# Minibinder variants against the ASC pyrin domain

The target is the pyrin domain of human apoptosis-associated speck-like protein containing a CARD (ASC).

Target sequence: MGRARDAILDALENLTAEELKKFKLKLLSVPLREGYGRIPRGALLSMDALDLTDKLVSFYLETYGAELTANVLRDMGLQEMAGQLQAATHQ

Starting minibinder: QARLANASPRMRRYHEYAVRMKYIRYRRHLREGEREKAEEILRLIRELERARTEREFLRIQERAKEV

Predicted complex (target, then binder):
């Protein structure tokens, strides 16, 4: 049961195409916690929201993947969406 | 013919989420004086609220990605 995965997917599928592109670009430069690798640029830029969600979870696991997603959303100015994501994943 | 009644629980929750996020976007555009963008979002909200099937809902969301 992937509550955090579902929350990440909800957020990413609700982005406009322009916002998803911006999300991917910001994800390429977001600071990462020690011990985590960066998703390769070539793979990242071709992903749709579903692929990206699954990749975020596989690379960063559900908890950190959700935190990272929320951080990038905030950096984009999407504070309400980031807040909803964090609320859905905290329990 | 039932409105989203045949949709999965996951899809009904996503529909509620999508409507809520569109209202947040709508209010932001109004605050920033972006009337045309606000009106476009409001039209999408009305369409989402009228959607009767998952297919209709998802079709609206695909269009919304280009707004």

All structures and binding changes described here are computed predictions, not laboratory measurements.

## Q61R

Q61, in the binder's third helix, only grazes target N14. With arginine in its place, the variant ranks far worse than the starting design, which is kept. No reliable bound structure emerges. The longer, charged side chain may fit poorly here, though so light an original contact does little to explain the loss.

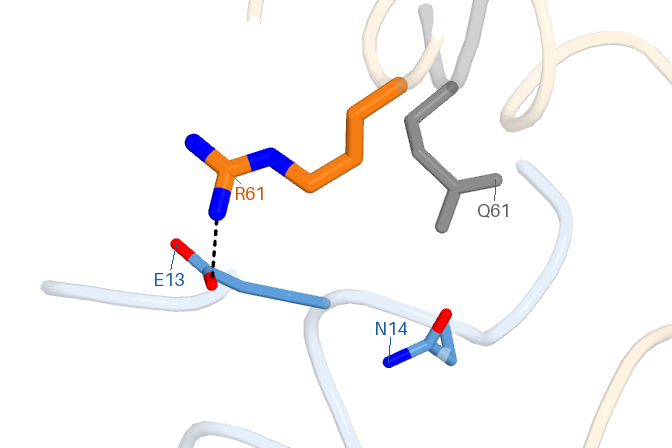
Q61R near target E13 and N14, with the old side chain in gray, the new one in orange and target residues in blue. Throughout, dashed lines are the polar contacts of just the one model drawn; only those that persist from model to model count as bonds in the text.

## Y14R

In the binder's first helix, Y14 rests against target D10 and E13 and hydrogen-bonds to the backbone of E13. Changing it to arginine makes the modelled interaction much stronger, and this variant becomes the best design so far. R14 forms a salt bridge with target E13, while binder R10 loses its bridge to target D10. This acidic patch seems to reward a positive charge more than an aromatic ring.

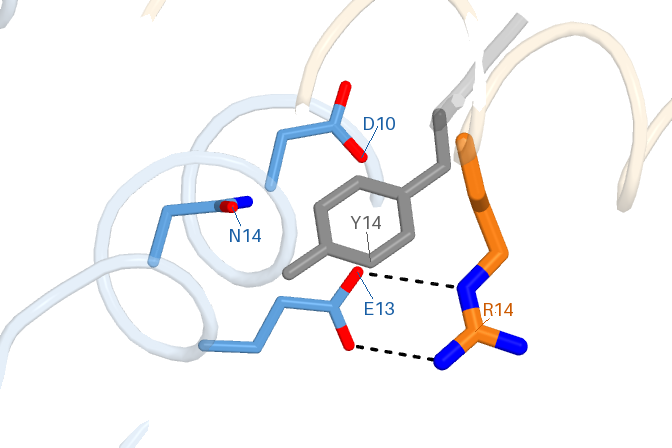
Y14R beside target D10, E13 and N14.

## M21L

Binder M21, farther along the first helix, now lies against target M81 and Q84. Leucine here is expected to hurt considerably, so methionine stays. L21 touches target N14 and Q84 but not M81, and binder Y17 trades target A11 and N14 for A88. Although both side chains are hydrophobic, the shorter, branched one appears to change how this stretch of helix sits.

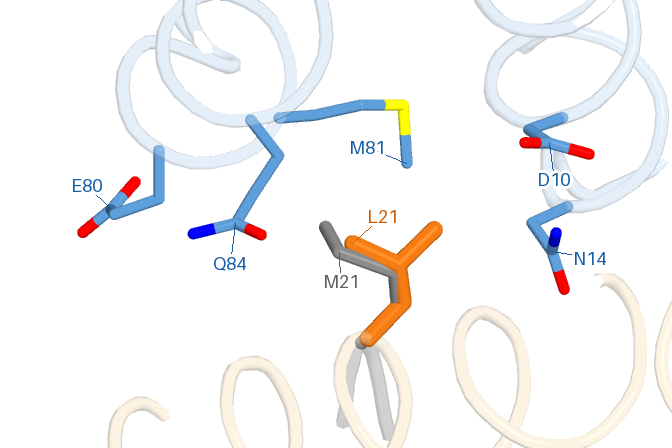
M21L among target D10, N14, E80, M81 and Q84.

## M21R

The same methionine, next to target M81 and Q84, becomes arginine. The predicted effect is strongly negative, and the edit is dropped. The binder cannot be placed with confidence, but a likely cause is the cost of putting a charge into a partly hydrophobic contact.

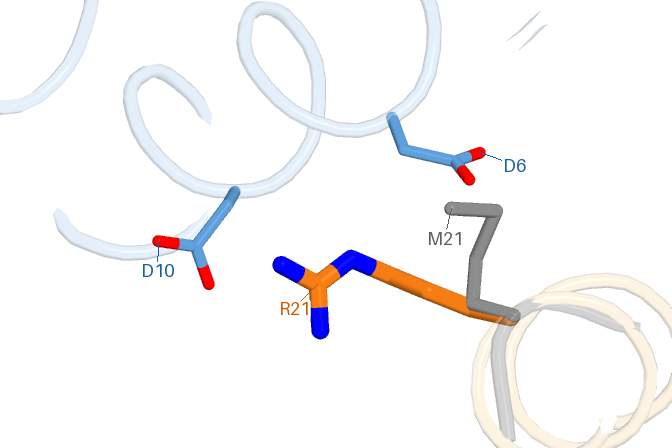
M21R with target D6 and D10, the old binder overlaid on the new pose.

## I24R

I24, in the binder's first helix, leans on target E80. An arginine here underperforms badly in silico, and isoleucine is retained. R24 keeps the contact and adds a salt bridge to E80, and binder M21 and K22 pick up target N14. However, M21 leaves target M81, and binder R25 loses its bridge to target E19. The new charge pair apparently fails to repay the disturbance around it.

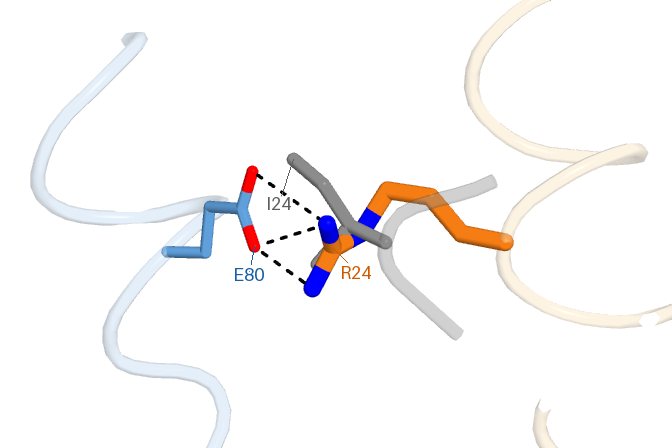
I24R next to target E80.

## R14M

Methionine replaces binder R14, the salt-bridge partner of target E13. The variant ranks far below the best design so far and is set aside. M14 only brushes target D10 and E13. Since methionine is also long and flexible, the result suggests that arginine's value lies in its charged tip.

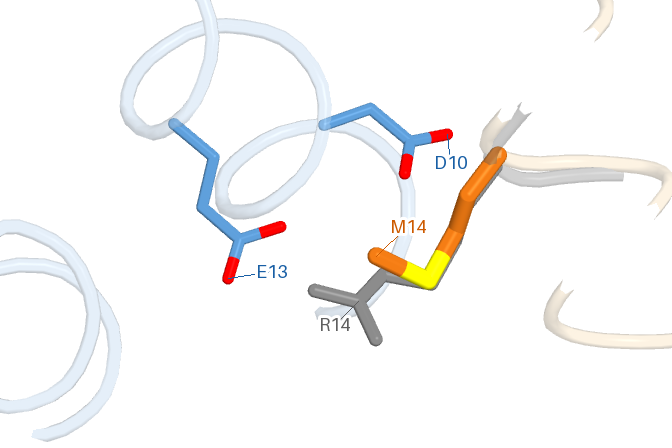
R14M alongside target D10 and E13.

## Y17A and M21L

Two first-helix residues of the binder change together: Y17, which covers target D10, A11 and N14, and M21, which meets target M81 and Q84. The pair is expected to help, and both edits are carried forward with Y14R.

Binder A17 touches only target D10, while L21 reaches target D10, N14 and Q84. Binder K22 gains a hydrogen bond to target N14, and I24 gains contact with target Q84. M21L alone ranks far worse, so its effect depends on its neighbour: removing the bulky ring one turn away may let leucine settle against the target. Y17A is not tested alone.

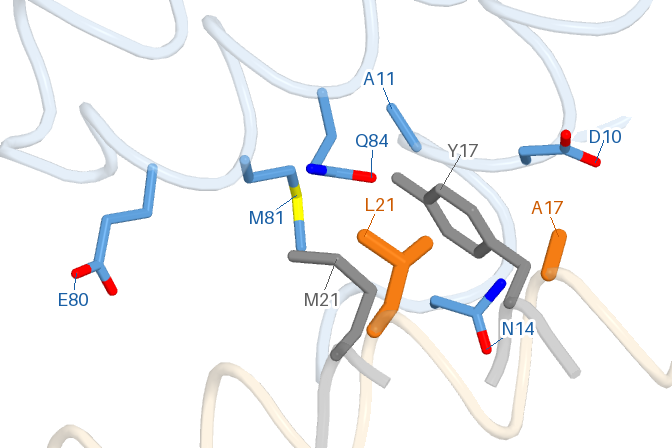
Y17A and M21L with target D10, A11, N14, E80, M81 and Q84.

## R14Y

On this new background, binder R14, still paired with target E13, returns to tyrosine. The modelled interaction gets much weaker, so arginine remains. There is no dependable pose to inspect, but the outcome agrees with the other variants at this position in pointing to a need for positive charge.

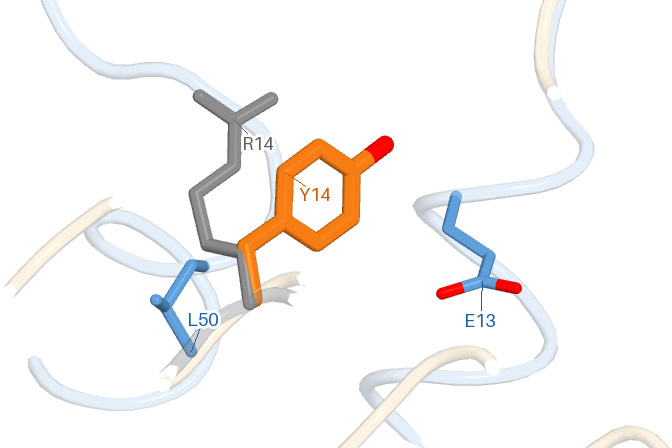
R14Y with target E13 and L50, the old binder superimposed on the new pose.

## E39A

E39, in the binder's second helix, has no lasting contact with the target. Alanine leaves the ranking essentially unchanged and is not adopted. A39 also stays clear of the target. Elsewhere, binder R20 and L21 gain contacts with target Q84 and M81 respectively, while binder R10 loses both its bridge to target D6 and its proximity to the like-charged target R5. These shifts seem to be minor or to cancel out.

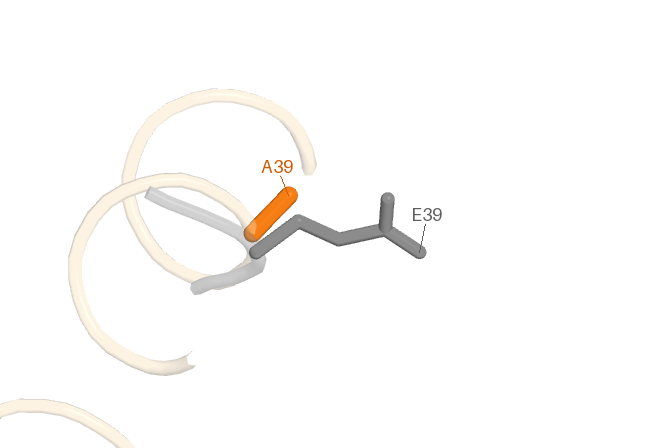
E39A, with no target residue near enough to draw.

## R27K

Lysine replaces R27, a first-helix binder residue that makes no consistent target contact at this stage. The predicted effect is neutral, and arginine is kept. K27 does not engage the target either, so preserving the charge probably leaves little to change.

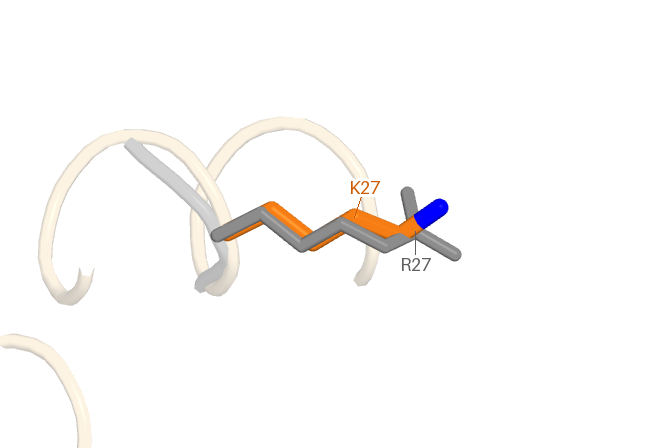
R27K, with no target residue within drawing range.

## L58Y

L58, in the binder's third helix, has no regular partner on the target. The tyrosine variant ranks worse and is not kept. Y58 skims target E13, binder R14 gains a bridge to target D10, and binder R20 and L21 add packing contacts. Meanwhile, binder R10 and R13 lose bridges to target D6 and D10 respectively. The larger ring may unsettle this charge network while contributing little itself.

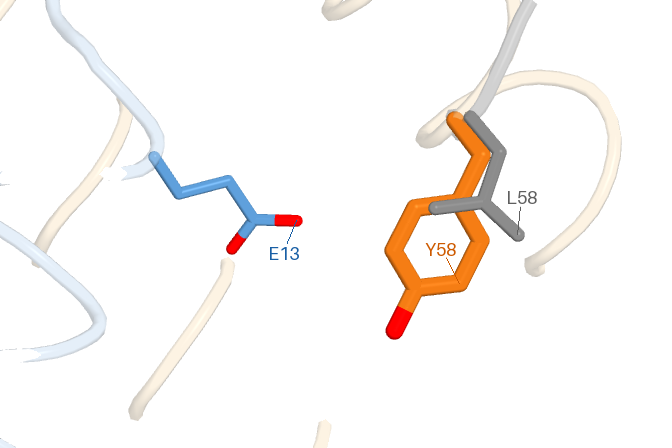
L58Y near target E13.

## A17P

Binder A17, which sits against target D10, becomes proline. This edit is expected to hurt severely, so alanine stays. No trustworthy complex is predicted. Proline lacks the backbone hydrogen-bond donor that a helix relies on, and it probably distorts the helix carrying most of the interface.

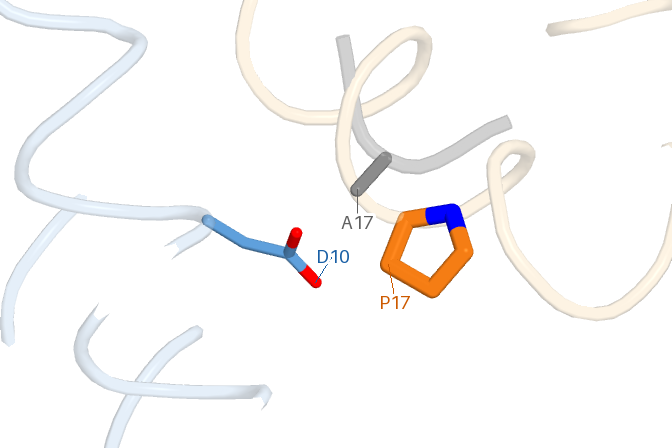
A17P beside target D10.

## I24L

Binder I24, now touching both target E80 and Q84, is exchanged for its isomer leucine. The variant performs about the same in silico, and the best design so far keeps isoleucine. L24 holds the same contacts. Set beside I24R, this suggests that the site suits a medium-sized aliphatic side chain, wherever it branches.

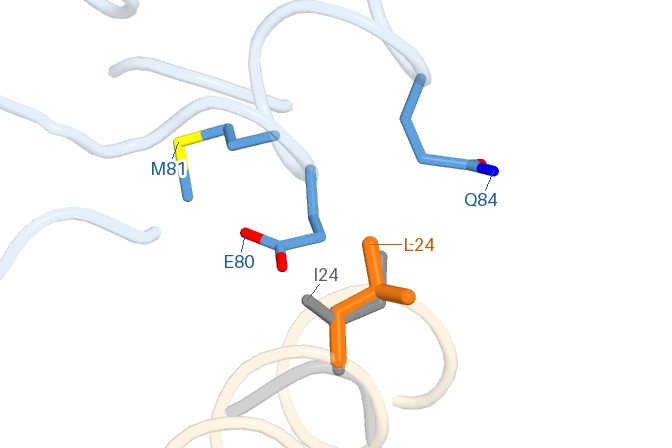
I24L with target E80, M81 and Q84.

## A17Y and K22Q

Binder A17, in contact with target D10, reverts to tyrosine, while binder K22, hydrogen-bonded to target N14, becomes glutamine. Together they have a large negative predicted effect, and neither is retained. The pose is too uncertain to read, and the edits cannot be separated. The variant does restore the Y17 and L21 pairing that fares poorly above, which could account for the loss without any contribution from K22Q.

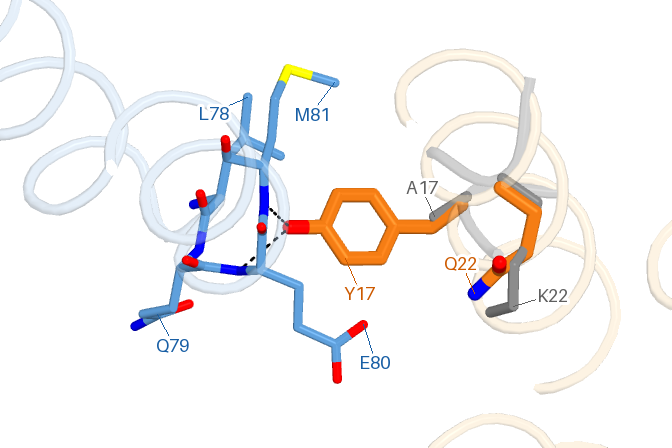
A17Y and K22Q with target L78, Q79, E80 and M81, the old binder laid over the new pose.

## R13I

R13, in the binder's first helix, lies along target D6 and forms salt bridges with both D6 and D10. With isoleucine there, the modelled interaction becomes far weaker, and the edit is discarded. I13 scarcely reaches target D10. Binder R10 gains contacts with both aspartates, but binder L21 loses touch with D10. A neighbouring arginine apparently cannot stand in for one placed at position 13.

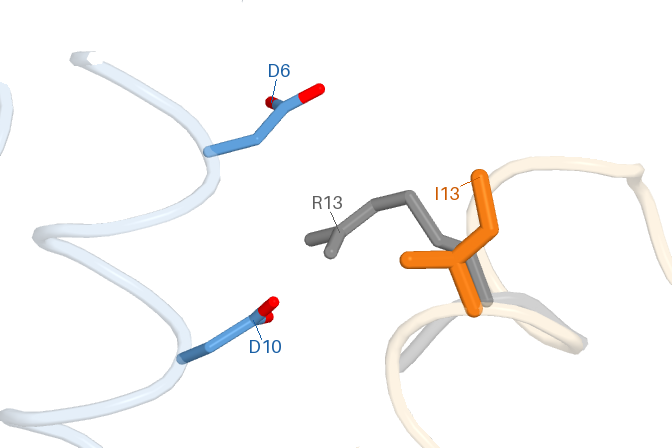
R13I facing target D6 and D10.

## H29Y

H29 lies late in the binder's first helix and makes no persistent target contact. The tyrosine variant outperforms the best design so far in silico and takes its place. Y29 itself only brushes target T16. Binder R28 now bridges to target E19, in place of binder R25, and rests on target L78, while binder L21 exchanges target Q84 for M81. The benefit is therefore probably indirect, arising from how the neighbouring side chains are seated.

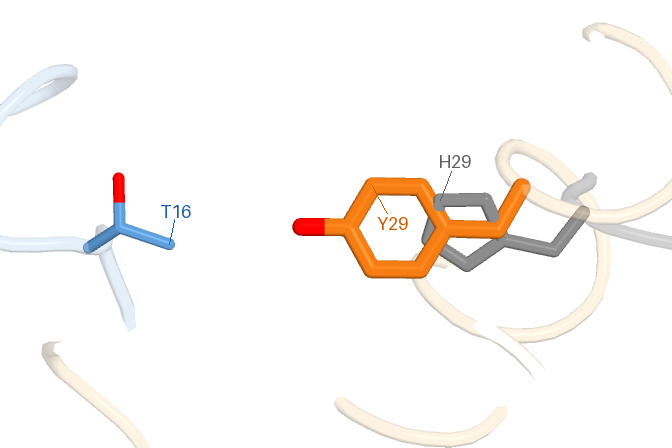
H29Y near target T16.

## I24R and Q61R

Arginine replaces both binder I24, which contacts target E80 and Q84, and binder Q61, which now hydrogen-bonds to target N14. The combination ranks far worse, and both edits are dropped. No convincing bound arrangement is found. Each edit is also strongly unfavorable alone on an earlier background, so extra positive charge seems useful only at particular positions, even on an acidic surface.

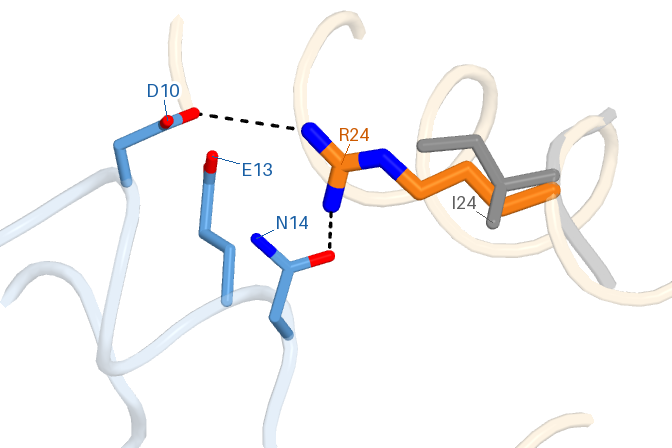
I24R with target D10, E13 and N14, the old binder aligned to the new pose.

## K65F

K65, near the end of the binder's third helix, shares a backbone-to-backbone hydrogen bond with target A17. Phenylalanine here underperforms by a wide margin in silico, so lysine stays. The binder adopts a different pose, with F65 against target D51, D54 and K55. A backbone bond does not itself require lysine, so the cause may be the lost charge or an exposed ring that favors another surface.

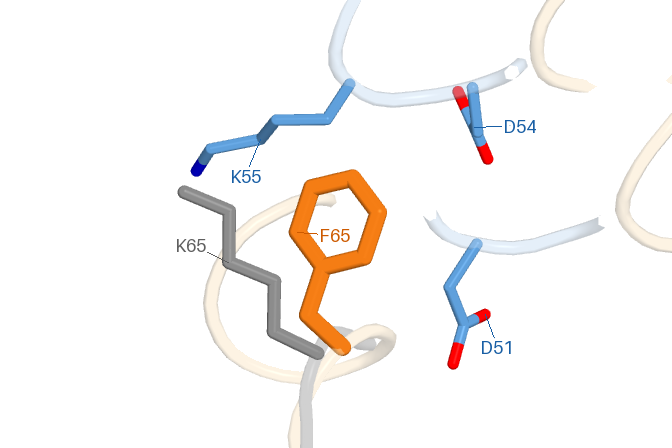
K65F with target D51, D54 and K55, the old binder overlaid on the new pose.

## The design with Y14R, Y17A, M21L and H29Y

The best design overall carries these four edits, all in the first helix. It ranks far better than the starting design, and its interface is predicted with confidence.

Final sequence: QARLANASPRMRRRHEAAVRLKYIRYRRYLREGEREKAEEILRLIRELERARTEREFLRIQERAKEV

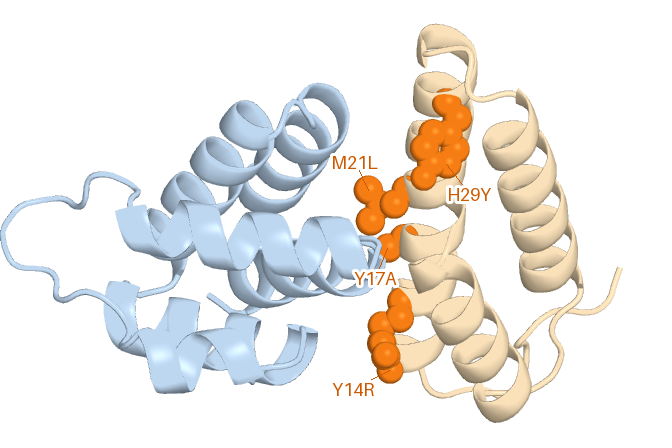
The final complex, with the target in pale blue, the binder in pale orange and the side chains that differ from the start as orange spheres.

## What this target wants from a binder

The predictions favor a helix that presents well-placed positive charges on either side of a compact hydrophobic middle. The clearest preferences are for arginine at binder position 13, facing target D6 and D10, and at position 14, facing target E13. Every uncharged replacement tried at either ranks far worse. At the other end, binder R27 and R28 pair with target E80 and E19 in the final model, though neither pairing is tested directly. Tyrosine is favored over histidine beside them at position 29.

In the middle, the predictions favor alanine at binder position 17 together with leucine at 21, which lies against target D10, N14 and M81. Position 24 takes isoleucine or leucine against target E80 and Q84. Binder K22, R25 and Q61 supply hydrogen bonds to target N14, and the backbone of K65 meets target A17. Glutamine at 61 and lysine at 65 both outrank the alternatives tried.

The choices to avoid, by these predictions, are arginine at binder positions 21, 24 or 61, proline at 17, tyrosine at 17 combined with leucine at 21, tyrosine at 58 and phenylalanine at 65. Residues a helical turn apart are best judged together, since an edit expected to hurt alone can belong to a pair expected to help.